# Binder mutations at a mixed aromatic and charged site

The site on this bacterial polymerase nucleotidyl transferase domain-containing protein posed a problem of mixed chemistry. Aromatic rings lay between arginines on one side and carboxylates on the other, so a binder had to cover nonpolar surface while accommodating both charges. All structures and effects on binding below came from computation rather than experiment.

Target sequence: MISNRRKQIETLLVQNKNILCKMGVKSIGIFGSVVKGNDDENSDYDILVEFKEGCRRFYNFNKLCEFFENNIGDKFDLVTKDGLSPYIGEKILKEVEYVPIDS

Starting 90-residue minibinder: SAELRRAIRRFAQRQLDAGVSPRELMRGALAALADKAEGPEAKRRYRRVRKFFLQNPDLVDQDAIDMLLNLGEAMAPEIRAFMRRFPGAQ

Computed backbone of the complex, before any changes:
């Protein structure tokens, strides 16, 4: 049951793609321990988001944080794609599994 | 209060006009307010603004500023002390 945390977060994102689109989300993906399969019930969800042009605003970032808090609790880390460092960002981009939320 | 918020916005605009970078201004403000938020809700809001800023250090985001101002009503002395450290502050 807990071992399927990846499927649970992926299902949540697909089921709510219209809400994510209204928040200005262009792409969203999962990385870190949940994607690598070495997570446990105490692991954070590591989530990578890219906002559409003009939508990279605190309002949208905050709404997305509230969405995750209401649906998966406070054990998550929400990272913007534009905020990735060159070194750490390369590793994240190689391992991220994007969820299909576009049309 | 509305008066404090207007004073902070005028101060921030004067610093930007004087060539202080948005990054330096926001970093200083967040540092001045670090560990001053009390209660789980205030701490959560502070952490969100800080996280957004660290990922977007050159953005001047009005909603983030407004959230810091809301947190700062109880922390007004710290905000005023921060503003006094900049040249030309009033």

In the starting design, binder helix 3 ran from target E69, past F58 and F61, to the strand carrying D77 and T80. Binder helix 4 also covered target F58. Each candidate was made from the current lead, initially this design, and compared with it. Mutations always refer to the binder.

## 1. D63K and A64R

D63K with A64R, both in helix 4, was predicted to be damaging. Binder D63 had formed a salt bridge with target R57, and both original residues had rested against target F58. Neither replacement held a steady contact, plausibly because the added positive charge suited this arginine-bearing edge poorly.

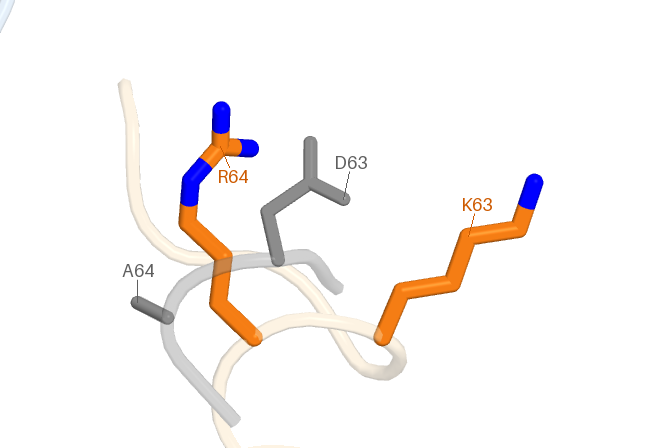
D63K and A64R, with the old binder overlaid on the new pose and no target residue near enough to draw; close-ups show old side chains gray, new ones orange and target residues blue. In every panel, a dashed line is a polar contact in that particular model; the discussion ignores those that don't recur across predictions.

## 2. R44T, R48I, L59F and M67E

Combining R44T, R48I, L59F and M67E made binding far less likely, by the model. No reliable pose emerged. The helix 3 arginines had formed salt bridges with target E69, and helix 4's M67 had covered target F58, whereas loop residue L59 was peripheral. Removing charge pairs while putting a carboxylate beside a ring may have compounded the damage.

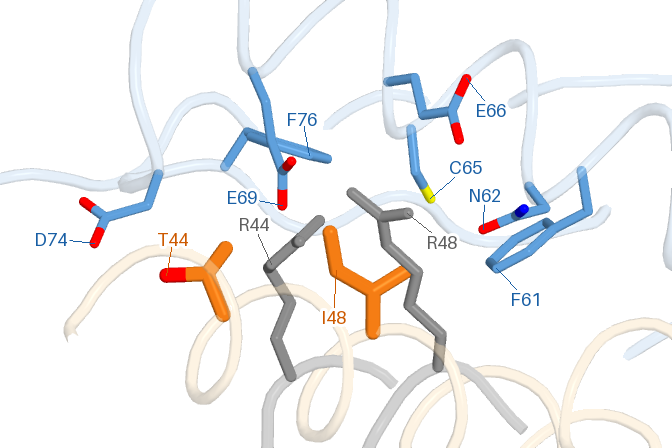
R48I and R44T near target F61, N62, C65, E66 and E69.

## 3. R44I and F52V

R44I and F52V, in helix 3, were predicted to be tolerated together. Binder I44 lost the salt bridge to target E69. In a shifted pose, V52 kept target F58 and F61 and exchanged R57 for N62 and C65, which may have compensated. Neither mutation was kept.

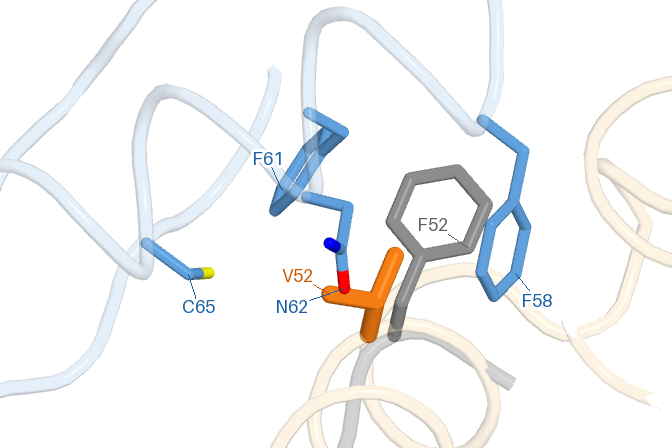
F52V near target F58, F61, N62 and C65, with the old binder overlaid on the new pose.

## 4. R44Q and F52M

The model rated R44Q with F52M as severely damaging. The binder gave up a charge that had paired with target E69 and a ring that had met target R57, F58 and F61. Without a dependable pose, contacts could not explain the contrast with candidate 3.

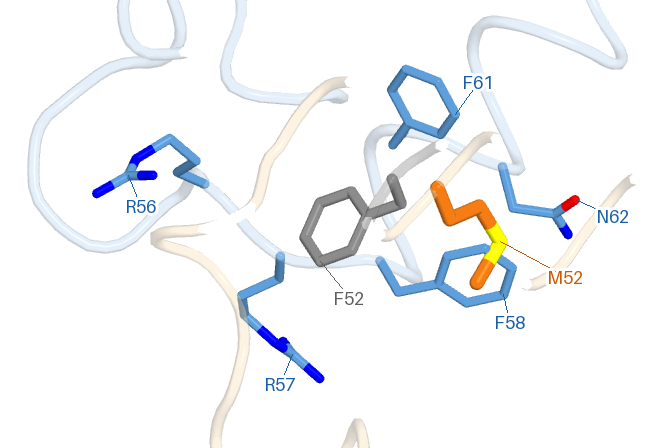
F52M near target R57, F58 and F61, with the variant overlaid on the earlier design's pose.

## 5. R48M and V60T

R48M with V60T was predicted to be highly advantageous, and this candidate became the current lead. Binder M48 dropped arginine's polar bonds to target N62, E66 and E69 but added target F61 to its packing on F58 and C65. In the loop before helix 4, T60 met target R57, which valine had not steadily reached. Either change could have contributed.

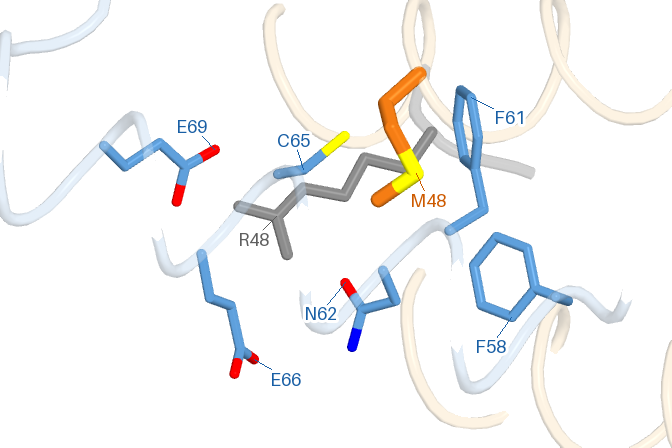
R48M near target F58, F61, N62, C65, E66 and E69.

## 6. M48R and P57D

With M48R and P57D, the binder was more likely to bind, by the model, and both were carried forward. The restored arginine regained a hydrogen bond to target N62 and a salt bridge to target E69. Binder loop position 57 made no steady contact before or after. The net gain over the start thus came from V60T and P57D and did not require methionine at 48.

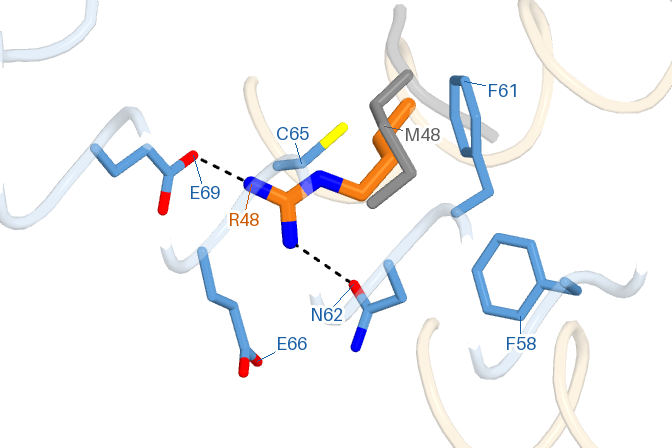
M48R near target F58, F61, N62, C65, E66 and E69.

## 7. F52V and T60S

Predicted binding suffered when F52V was paired with T60S. Binder V52 still met target F58 and F61, but both shortened side chains lost their packing against target R57. Since valine had been tolerated in candidate 3, the serine or the combined loss was a plausible cause.

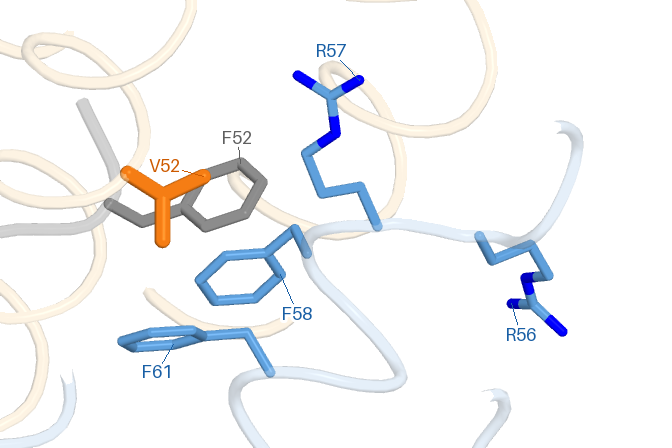
F52V near target R56, R57, F58 and F61.

## 8. R48N and D66L

R48N with D66L left predicted binding essentially unchanged, and the current lead stayed. Binder N48 kept target C65 and replaced the salt bridge to target E69 with a hydrogen bond. In helix 4, L66 lay against target F58, which aspartate had only grazed, perhaps offsetting the reduced packing at 48.

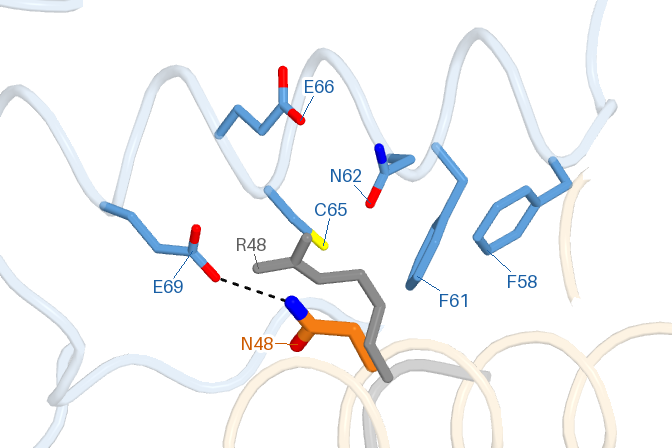
R48N near target F58, F61, N62, C65, E66 and E69.

## 9. R48S and K51Y

The helix 3 pair R48S and K51Y was predicted to be strongly damaging. Binder S48 scarcely reached target F61 and C65, and Y51 only brushed the target strand where lysine had paired with D77. Both salt bridges disappeared with little to replace them.

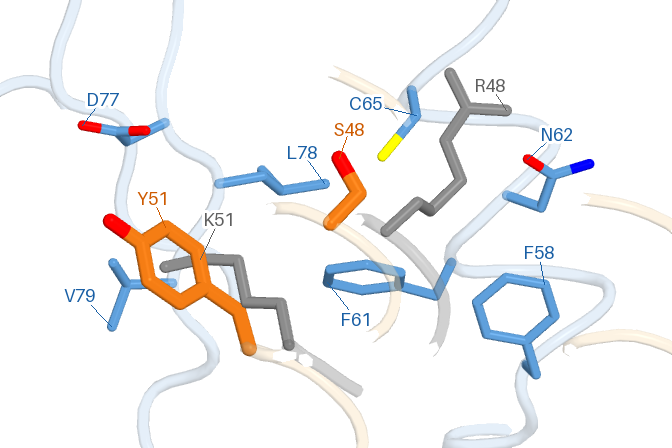
R48S and K51Y near target F61, N62, C65, D77, L78 and V79.

## 10. V49W and D63Q

V49W with D63Q was much less likely to bind, by the model. In helix 3, W49 kept target F58 and added a hydrogen bond to target N62, but the pose moved, possibly to fit its bulk. Binder Q63 lost aspartate's contacts with target R57 and F58, and binder E41 came close to the like-charged target D74.

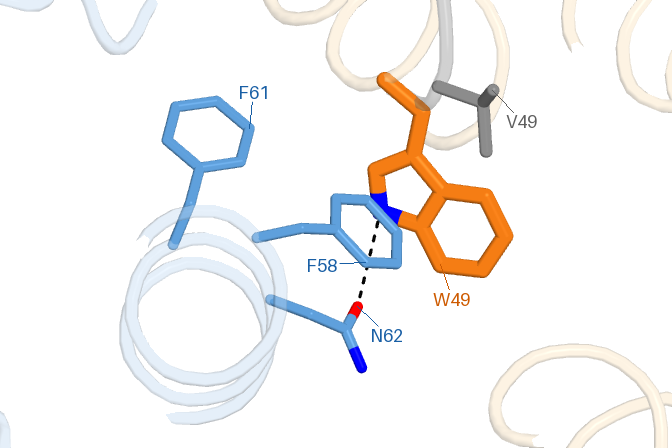
V49W near target F58, F61 and N62.

## 11. K51D, F52L, N56E and D66M

A large predicted loss followed K51D, F52L, N56E and D66M. No trustworthy pose was found. Binder K51 had paired with target D77, so aspartate could have introduced repulsion, while leucine removed the ring beside target F58 and F61. Binder N56 and D66 had made only glancing contacts.

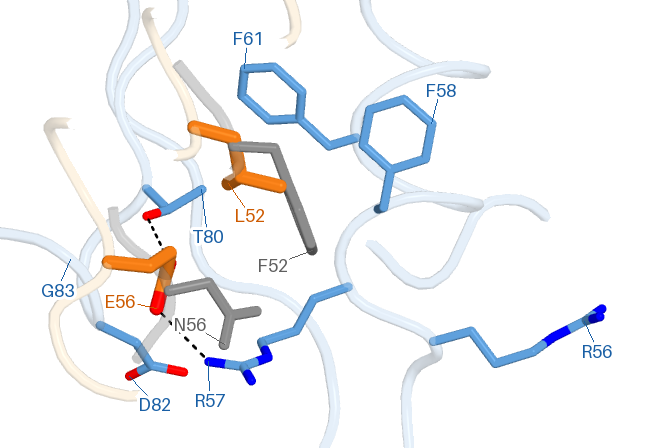
F52L and N56E near target R56, R57, F58, F61 and T80.

## 12. F11W, E24R, R48I and D61R

F11W, E24R, R48I and D61R were jointly tolerated in the model, but not adopted. Binder positions 11, 24 and 61, in helices 1, 2 and 4, made no steady target contact in either form. Binder I48 traded polar bonds for nonpolar packing on target F58, F61 and C65, much as methionine had.

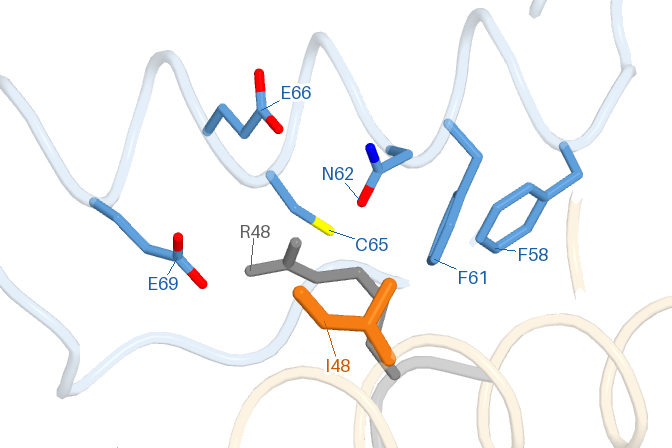
R48I near target F58, F61, N62, C65, E66 and E69.

## 13. R45A, V49A, T60M and N70V

R45A, V49A, T60M and N70V were predicted to be advantageous, giving a new current lead. Binder M60 kept target R57, while V70 in helix 4 kept target F58 but lost a hydrogen bond to target N62. In helix 3, position 45 remained out of steady contact and A49 withdrew from target F58. Binder R47 newly engaged target E69, F76 and the D74 backbone, so the gain may have been indirect.

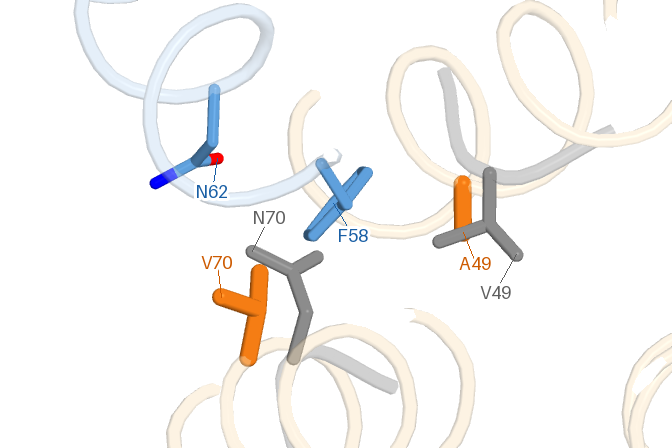
N70V and V49A near target F58 and N62.

## 14. R48N and F52Q

By the model, R48N with F52Q made binding far less likely. Binder N48 lost the salt bridges to target E66 and E69. Binder Q52 gained a hydrogen bond to target T80 but placed a polar amide against target F58 and F61. The earlier tolerance of N48 cast suspicion on glutamine, although the backgrounds differed.

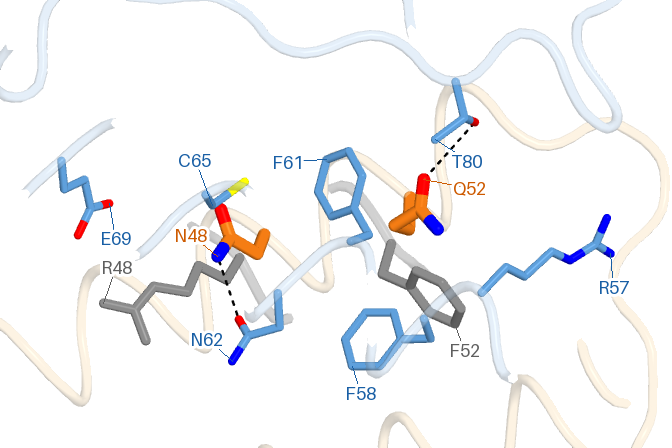
R48N and F52Q near target F58, F61, N62, C65, E69 and T80.

## 15. A18R, K43P, A49V and N56E

The set A18R, K43P, A49V and N56E was predicted to be damaging. Binder V49 regained target F58, and loop residue E56 bonded to target R56 and T80, while positions 18 and 43 made no steady contact. However, binder R47 lost target E69, D74 and F76, perhaps because proline disturbed helix 3.

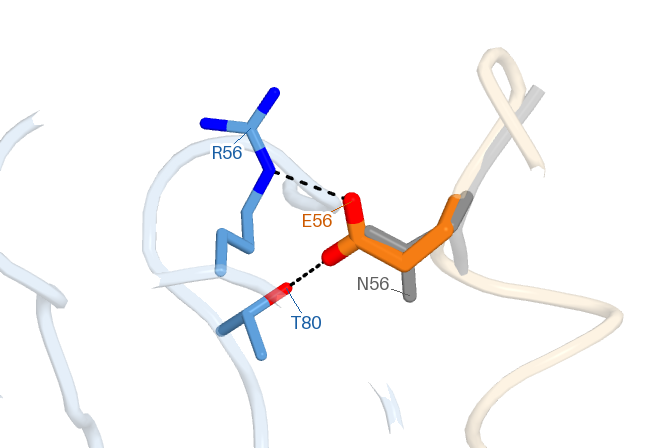
N56E near target R56 and T80.

## 16. D58K and D63E

D58K with D63E lowered the modelled likelihood of binding. Binder E63 formed a salt bridge with target R57 but gave up aspartate's packing and backbone hydrogen bond at target F58. In the loop, K58 brought a positive charge near target R57, which may also have hurt.

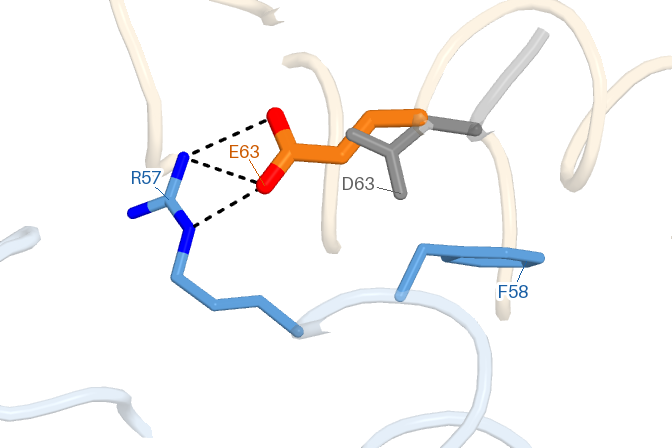
D63E near target R57 and F58.

## The resulting design and what the site favors

Candidate 13 was the best overall, with a confidently modelled interface and far better predicted binding than the start. Its net mutations were R45A, V49A, P57D, V60M and N70V.

Final sequence: SAELRRAIRRFAQRQLDAGVSPRELMRGALAALADKAEGPEAKRAYRRARKFFLQNDDLMDQDAIDMLLVLGEAMAPEIRAFMRRFPGAQ

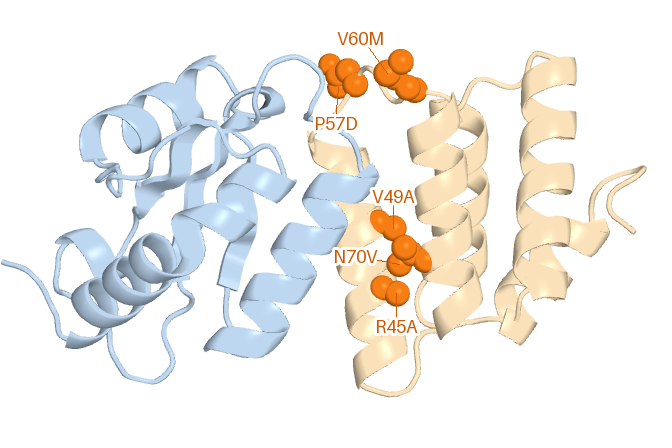
The final complex, with the target pale blue, the binder pale orange and side chains that differ from the start as orange spheres.

Because mutations were tested in groups, individual preferences remained inferences. The predictions favored nonpolar cover for target F58 and F61, centered on binder F52 and supported by M67 and V70. They also favored threonine or methionine at binder 60 against target R57, and aspartate at 63 by the target F58 backbone.

Along the acidic edge, the favored design set binder R44, R47, R48 and K51 against target E66, E69, D74 and D77, with binder Q55 hydrogen-bonding to target L78 and T80. Position 48 was adaptable, accepting methionine, isoleucine or asparagine in some combinations.

The predictions argued against combinations that replaced binder K51 or D63, put glutamine at 52, tryptophan at 49 or proline in helix 3, or added positive charge near target R57.